User: What is the target, and what is its binding site like?

Reply: It is a polymerase nucleotidyl transferase domain-containing protein from Thermoproteaceae. The site spans helices, strands and loops, mixing hydrophobic patches with charged side chains. All structures and outcomes here are computed predictions, not measurements.

User: The target sequence is: MVWEILAQRVREYPERFSKCLVSIIQRYGGQVTVVLFGSRASGRHSASSDFDVIIIVPQYGDYFEEAAEIKRLCRGVPLDAIIFARDELKIEGVVAKMLEDCVALYDGLSLNICKKKAQGEVNNKPPAARH

The starting 77-residue minibinder is: SKKEKRKKAKEILEKRYGEELSPSDLEVIYFKVSKLIEKSPEEILKEREEFKKLLRKILGDDYDEFSTKLLKIIVLN

Folding the sequences together gives this model.
């Protein structure tokens, strides 16, 4: 299952955040890209720093309803998530600045918008087809 | 445009919270959004934490959905 591989890829982050990320991915059936930006992506964070993420999804209906669901999935995590539909994402201005040092935590939409990826598990390997 | 961003932010604030917040609280939030719209991308990112704290103080537990929408308005247009 995707969540097992994901947990290995992000074990350098607090466990509660890693579980939140798995829940987000499961919500969209893997059709989602989640990138980390801000202090945690650049390494200039404290233990109390927010997890600043951009979540890119194929589409959503009502933004407030979608954002509320993400917040519910990630209760107890200091998460600051901005949700974009794929057709809303334009890499310019503030968004371009956010993405300069971003880390791709999961790139299910194959957007390849961050130079960095979460390290250590399935880089450049075929999906693990282990039984 | 910056005018469109301010108009959209004001409309969302009034529609969402116009009956729940005092006029002074709405003005405080709107003033801060208006200031952020004028700032550079780097300054906006640096001031996000202060803005989130202001929203938590005024809106309580419901701020997150609203704060990310306001930030989205600021960053996209």
């Amino acid at each position: 299952m995707v969540w097992e591989i994901l947990a290995q890829r992000v074990r350098e982050y607090p466990e509660r955040f890693s579980k939140c990320l798995v829940s987000i991915i499961q919500r969209y059936g893997g059709q989602v890209t989640v990138v980390l930006f801000g202090s945690r992506a650049s390494g200039r964070h404290s233990a109390s720093s927010d997890f600043d993420v951009i979540i890119i999804v194929p589409q959503y209906g009502d933004y407030f309803e979608e954002a509320a669901e993400i917040k519910r999935l990630c209760r107890g995590v200091p998460l600051d998530a901005i949700i974009f539909a794929r057709d809303e994402l334009k890499i310019e201005g503030v968004v371009a600045k956010m993405l300069e040092d971003c880390v791709a935590l999961y790139d299910g939409l194959s957007l390849n918008i961050c130079k960095k990826k979460a390290q250590g598990e399935v880089n450049n390997k075929p999906p693990a087809a282990r039984h | 445009s910056k005018k469109e961003k301010r108009k959209k932010a004001k409309e969302i604030l009034e529609k969402r919270y116009g009956e729940e917040l005092s006029p002074s609280d709405l003005e405080v939030i709107y003033f801060k959004v208006s200031k952020l719209i004028e700032k550079s991308p780097e300054e906006i990112l640096k001031e996000r934490e202060e803005f989130k704290k202001l929203l938590r103080k005024i809106l309580g537990d419901d701020y997150d959905e609203f704060s990310t929408k306001l930030l989205k308005i600021i960053v996209l247009n």

Binder Glu49, in helix 3, lies near target Asp50 and Asp52. Can you tell me whether mutating glutamate 49 to lysine damages the interface?

Reply: No, it is predicted to benefit binding. Lys49 forms salt bridges with target Asp50, Asp52 and Asp80, probably turning repulsion into attraction, although binder Lys52 loses its bridge to Asp50. This variant becomes the parent sequence, on which mutations are made.

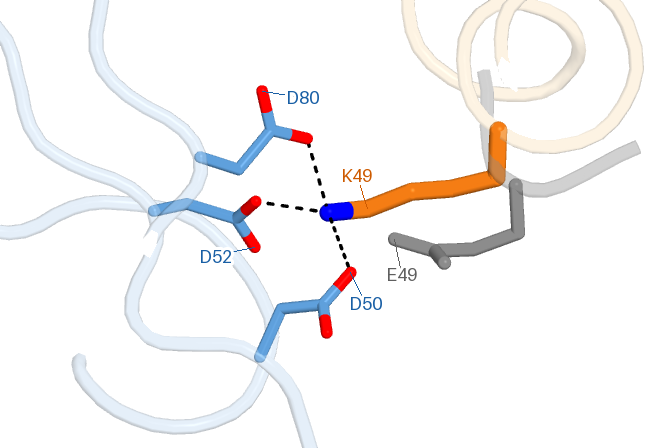
Glutamate 49 to lysine beside target Asp50, Asp52 and Asp80, with the old side chain gray, the new one orange and target residues blue. Only one of the repeated predictions is pictured each time, with dashes for its possible hydrogen bonds; a bond that most other predictions lack is treated as absent in the text.

User: Binder Lys72, in helix 4, rests against target Tyr63, Ile82 and Phe84, hydrogen bonds to Tyr60 and the Ile83 backbone, and pairs with Glu88. Would you expect lysine 72 to asparagine to loosen the binder's hold?

Reply: Yes, the predicted hold loosens, so the parent sequence stays. Asn72 keeps only the contacts with target Tyr63 and Ile83. Despite gains elsewhere, a short, neutral side chain seems unable to replace lysine's reach and charge.

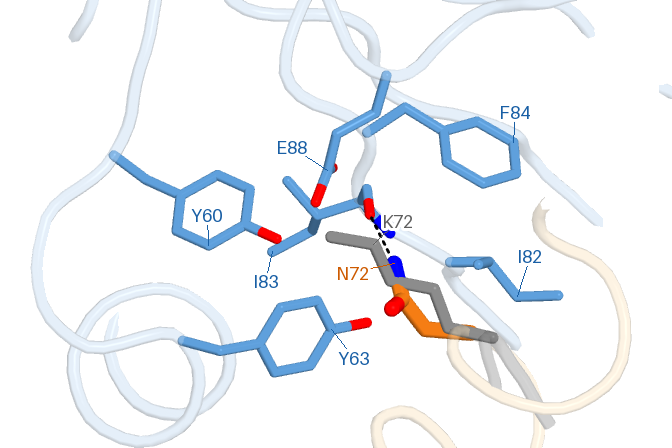
Lysine 72 to asparagine, with target Tyr60, Tyr63, Ile83 and Glu88.

User: Binder Lys49 pairs with the target's aspartates, and Lys72 with its Glu88. Does combining lysine 49 to glutamine and lysine 72 to glutamate give tighter binding than the parent sequence?

Reply: No, predicted binding is far weaker, and both mutations are dropped. No reliable bound arrangement emerges. Removing attraction at 49 while putting an acid near target Glu88 could explain this, but their effects cannot be separated.

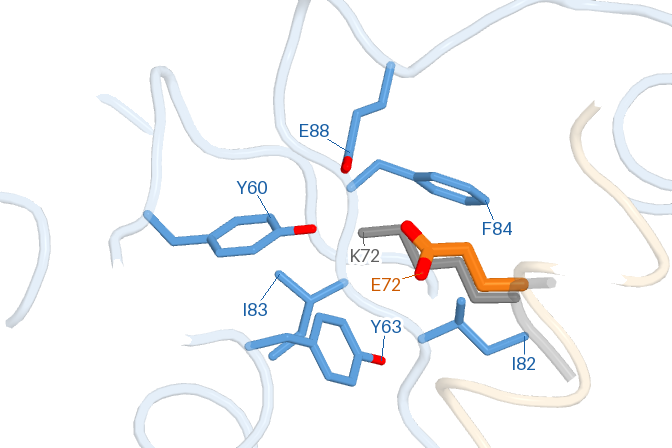
Lysine 72 to glutamate, with target Tyr60, Tyr63, Phe84 and Glu88.

User: Binder Asp64, in helix 4, only grazes target Lys71. Sort aspartate 64 to phenylalanine into one of three bins: stronger binder, weaker binder, or no change.

Reply: Stronger binder, by a large predicted margin. The ring packs against target Ala67, Ile70, Lys71, Leu79 and Ala81, apparently filling a hydrophobic patch between helix and strand. Binder Glu65 gains a salt bridge to target Lys71, and binder Thr68 a hydrogen bond to the target's Ala81 backbone, while binder Lys49 loses target Asp50 and Asp80. This becomes the parent sequence.

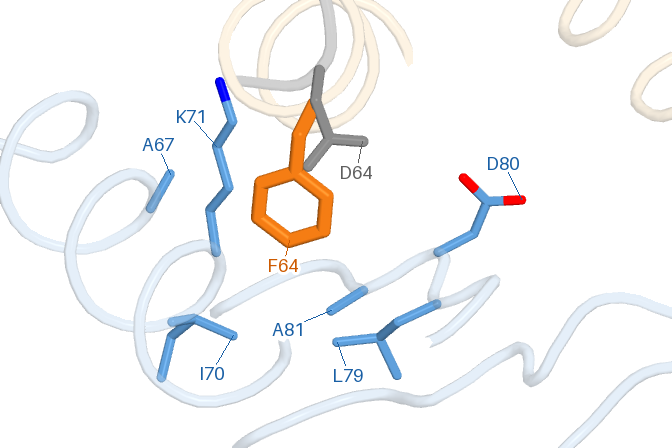
Aspartate 64 to phenylalanine, with target Ala67, Ile70, Lys71, Leu79 and Ala81.

User: Binder Thr68, in helix 4, hydrogen bonds to target Tyr63 and Ala81, and the binder's loop residue Leu76 touches target Phe84. Does threonine 68 to serine with leucine 76 to threonine damage the interface?

Reply: No, binding is expected to benefit, and both carry forward. Ser68 keeps those hydrogen bonds, while Thr76 only brushes target Phe84. Binder Leu71 now meets target Ile82, and binder Asn77 hydrogen bonds to target Glu92. Smaller side chains may let this end settle better, though neither mutation can be credited alone.

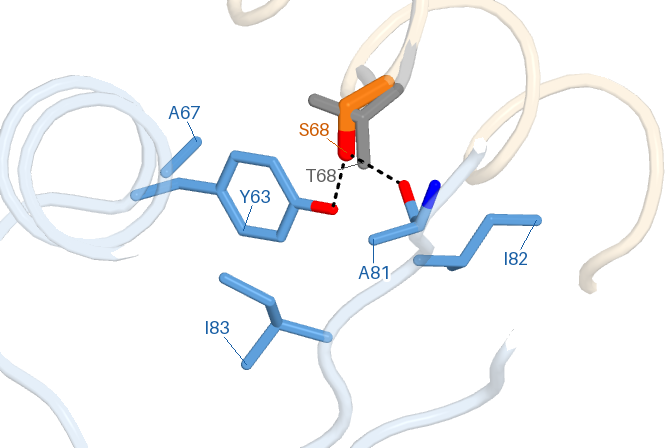
Threonine 68 to serine, with target Tyr63, Ala81 and Ile82.

User: Binder Phe64 sits against target Ala67, Lys71, Leu79 and Ala81. Would you expect phenylalanine 64 to aspartate to loosen the hold?

Reply: Yes, the modelled hold loosens, so phenylalanine stays. Asp64 forms a salt bridge with target Lys71, but binder Glu65 loses its own. Exchanging charge partners apparently cannot repay the lost hydrophobic packing.

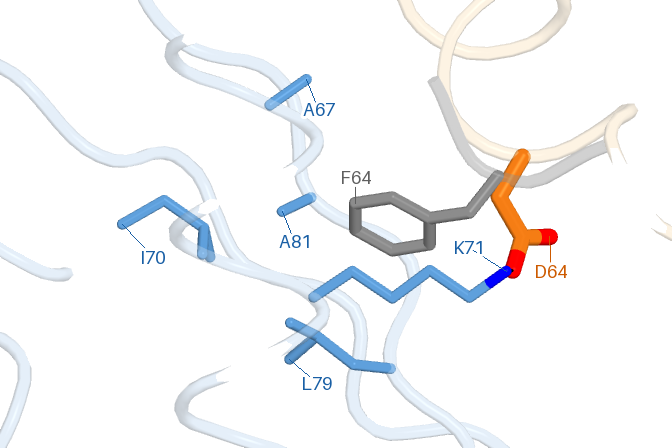
Phenylalanine 64 to aspartate, with target Ala67, Lys71, Leu79 and Ala81.

User: Binder Leu45, in helix 3, contacts target Lys97 and Met98. Does the leucine 45 to glutamate variant bind more tightly?

Reply: No, predicted binding is essentially unchanged, and leucine stays. Glu45 lightly touches target Phe37, Gly38, Lys97 and Met98, suggesting that close packing here contributes little.

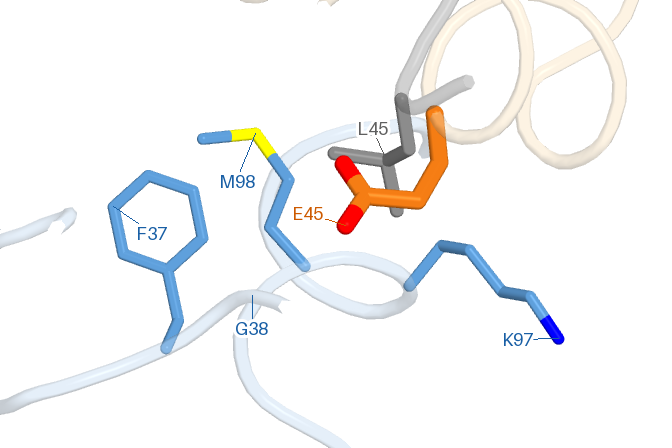
Leucine 45 to glutamate, with target Phe37, Gly38, Lys97 and Met98.

User: Binder Phe64 covers the patch around target Leu79, and binder Lys72 reaches target Tyr60 and Glu88. Is phenylalanine 64 to aspartate plus lysine 72 to asparagine stronger, weaker, or no change?

Reply: Far weaker in the prediction, so neither is kept. Asp64 touches target Lys71 but lies near the like-charged Asp80, and Asn72 retains only target Tyr63 and Ile83. Each mutation is also unfavorable alone, consistent with removing two separate anchors.

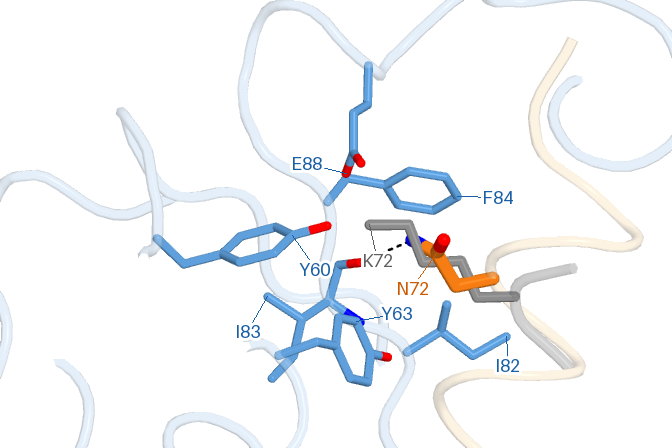
Lysine 72 to asparagine, with target Tyr60, Tyr63, Ile83 and Glu88.

User: Binder Val75, in helix 4, nestles against target Val94, Val95 and Met98. Does valine 75 to leucine damage the interface?

Reply: Yes, binding is predicted to suffer, and valine stays. Leu75 misses target Val95, and binder Leu71 loses target Ile82, though binder Thr76 gains packing against target Phe84. Leucine branches farther from the backbone, which may suit this surface less well.

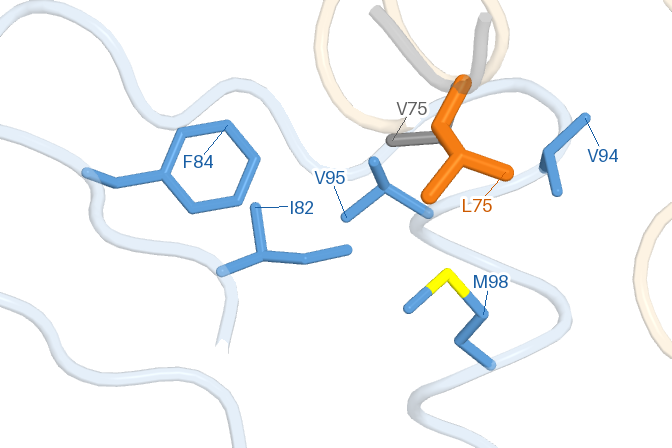
Valine 75 to leucine, with target Val94, Val95 and Met98.

User: Starting from those same valine contacts, would you expect valine 75 to isoleucine to loosen the hold?

Reply: No, the computed hold is about the same, and the parent sequence stands. Ile75 keeps valine's partners and adds target Phe84. Binder Leu71 again loses target Ile82, so leucine's disadvantage more plausibly reflects shape: isoleucine, like valine, branches at the beta carbon and touches target Val95.

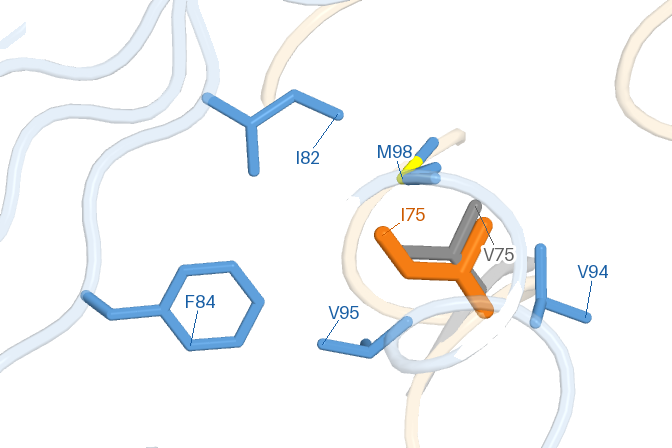
Valine 75 to isoleucine, with target Phe84, Val94, Val95 and Met98.

User: Binder Arg48, in helix 3, touches target Phe37 and forms salt bridges with Asp52 and Asp80. Does the arginine 48 to histidine variant bind more tightly?

Reply: No, modelled binding is essentially unchanged, so arginine remains. His48 only grazes target Asp52, and binder Lys52 loses its bridge to target Asp50. These salt bridges may offer little net gain over contact with water.

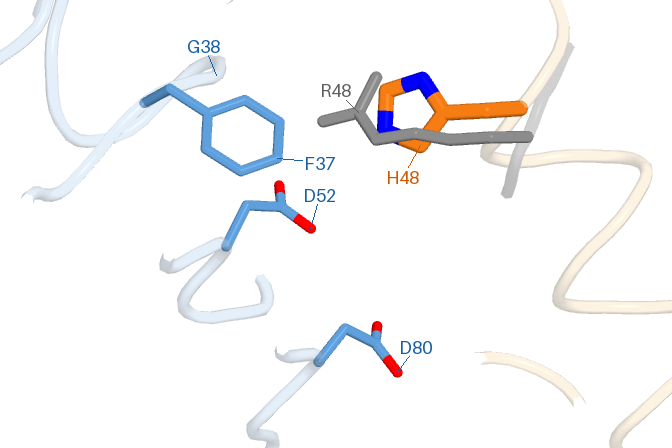
Arginine 48 to histidine, with target Phe37, Asp52 and Asp80.

User: Binder Pro41, in helix 3, touches target Val94 and Lys97, while binder Phe66, in helix 4, meets the target's own Phe64. Which bin fits proline 41 to leucine with phenylalanine 66 to alanine: stronger, weaker, or no change?

Reply: A stronger predicted binder, and the new parent sequence. Leu41 additionally reaches target Met98, Ala66 scarcely touches target Phe64, and binder Glu42 and Ile44 lose contacts. Added packing at 41 or reduced bulk at 66 could help, but this variant cannot distinguish them.

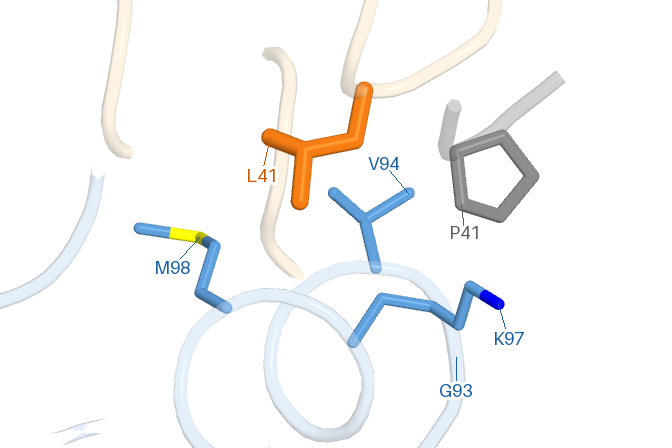
Proline 41 to leucine, with target Val94, Lys97 and Met98.

User: Binder Lys2, in helix 1, has no lasting target contact, and Leu41 lies against target Val94, Lys97 and Met98. Does lysine 2 to serine with leucine 41 to proline damage the interface?

Reply: No, binding is expected to hold, and the parent sequence stays. Ser2 makes no steady contact either. Pro41 loses target Met98, but binder Ile44 and Leu45 gain packing on that target helix, perhaps compensating. This hints that Ala66 matters to the preceding gain, without isolating it.

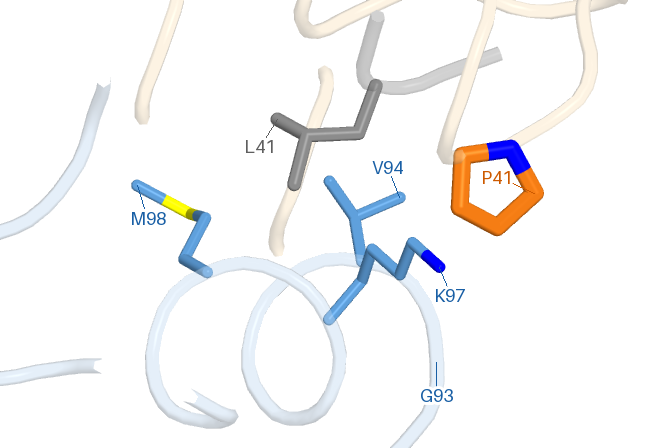
Leucine 41 to proline, with target Val94, Lys97 and Met98.

User: Binder Arg16, in helix 1, leans on target Phe64, and binder Ser68 hydrogen bonds to target Tyr63 and Ala81. Would arginine 16 to tyrosine with serine 68 to lysine loosen the hold?

Reply: Yes, the predicted hold loosens greatly, and both are dropped. The binder cannot be placed with confidence. A long lysine may crowd serine's space and break its hydrogen bonds, but Tyr16 could also be responsible.

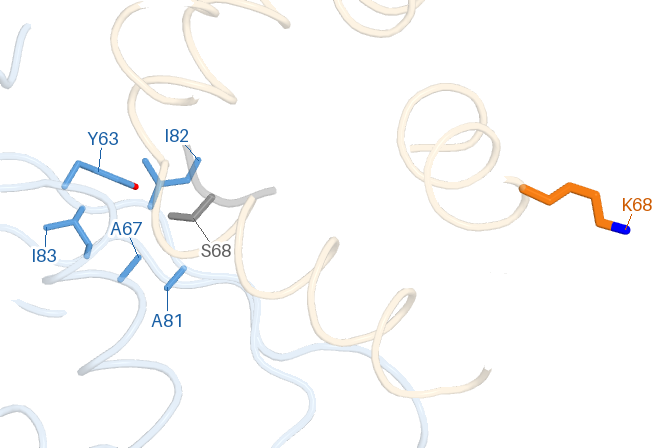
Serine 68 to lysine, overlaid on the parent sequence's pose, with target Tyr63, Ala67 and Ala81.

User: Binder Arg48 pairs with target Asp52 and Asp80, while binder Lys69, in helix 4, rests on target Tyr63 and Phe64. Does arginine 48 to alanine with lysine 69 to alanine tighten binding?

Reply: No, computed binding is essentially unchanged, and neither is kept. Ala48 merely brushes target Asp80, while Ala69 still meets both target rings. Arginine's salt bridges again look dispensable, and packing at 69 may need only atoms near the backbone.

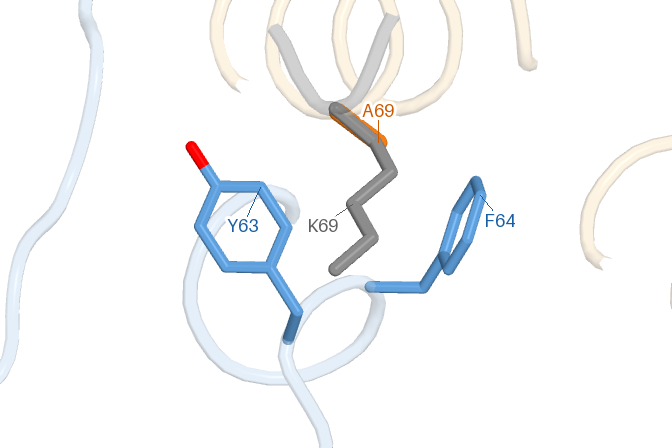
Lysine 69 to alanine, with target Tyr63 and Phe64.

User: Binder Leu41 contacts target Val94, Lys97 and Met98, and binder Phe64 contacts target Ala67, Lys71 and Leu79. Sort leucine 41 to valine plus phenylalanine 64 to aspartate: stronger, weaker, or no change.

Reply: A weaker predicted binder, so the parent sequence stands. Val41 misses target Met98, and Asp64 takes over binder Glu65's salt bridge with target Lys71. Losing the ring is the likelier cause, since that mutation is unfavorable alone.

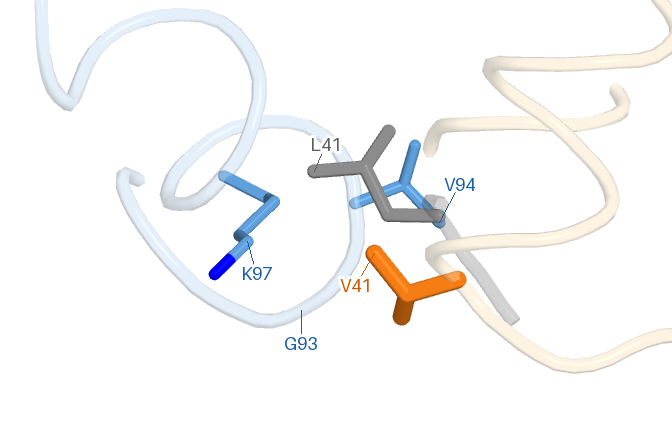
Leucine 41 to valine, with the old binder overlaid on the new pose beside target Gly93, Val94 and Lys97.

User: Which design is best overall?

Reply: The variant carrying Leu41, Lys49, Phe64, Ala66, Ser68 and Thr76 is predicted to bind far better than the start, with a confidently modelled interface.

Its sequence is: SKKEKRKKAKEILEKRYGEELSPSDLEVIYFKVSKLIEKSLEEILKERKEFKKLLRKILGDDYFEASSKLLKIIVTN

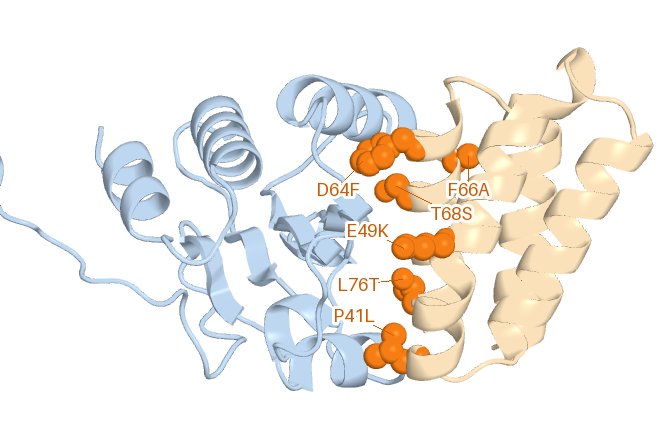
The final complex, with the target pale blue, the binder pale orange and side chains that differ from the start as orange spheres.

User: What does this target want from a binder?

Reply: The predictions favor an interface carried by binder helix 4. Phenylalanine at 64 covers target Ala67, Lys71 and Leu79. A long, positive lysine at 72 crosses target Tyr63, Ile82 and Phe84 to reach Tyr60 and Glu88. Valine or isoleucine at 75 fits target Val94, Val95 and Met98, and a small hydroxyl side chain at 68 hydrogen bonds to target Tyr63 and the Ala81 backbone.

Near the target's aspartates, they favor lysine over glutamate at binder 49, perhaps mainly to remove repulsion, since its salt bridges do not persist in the final design. Binder positions 41, 45, 48 and 69 appear more tolerant. The predictions argue against aspartate at 64, asparagine at 72 and leucine at 75 and, from combined mutations only, against glutamate at 72 and lysine at 68.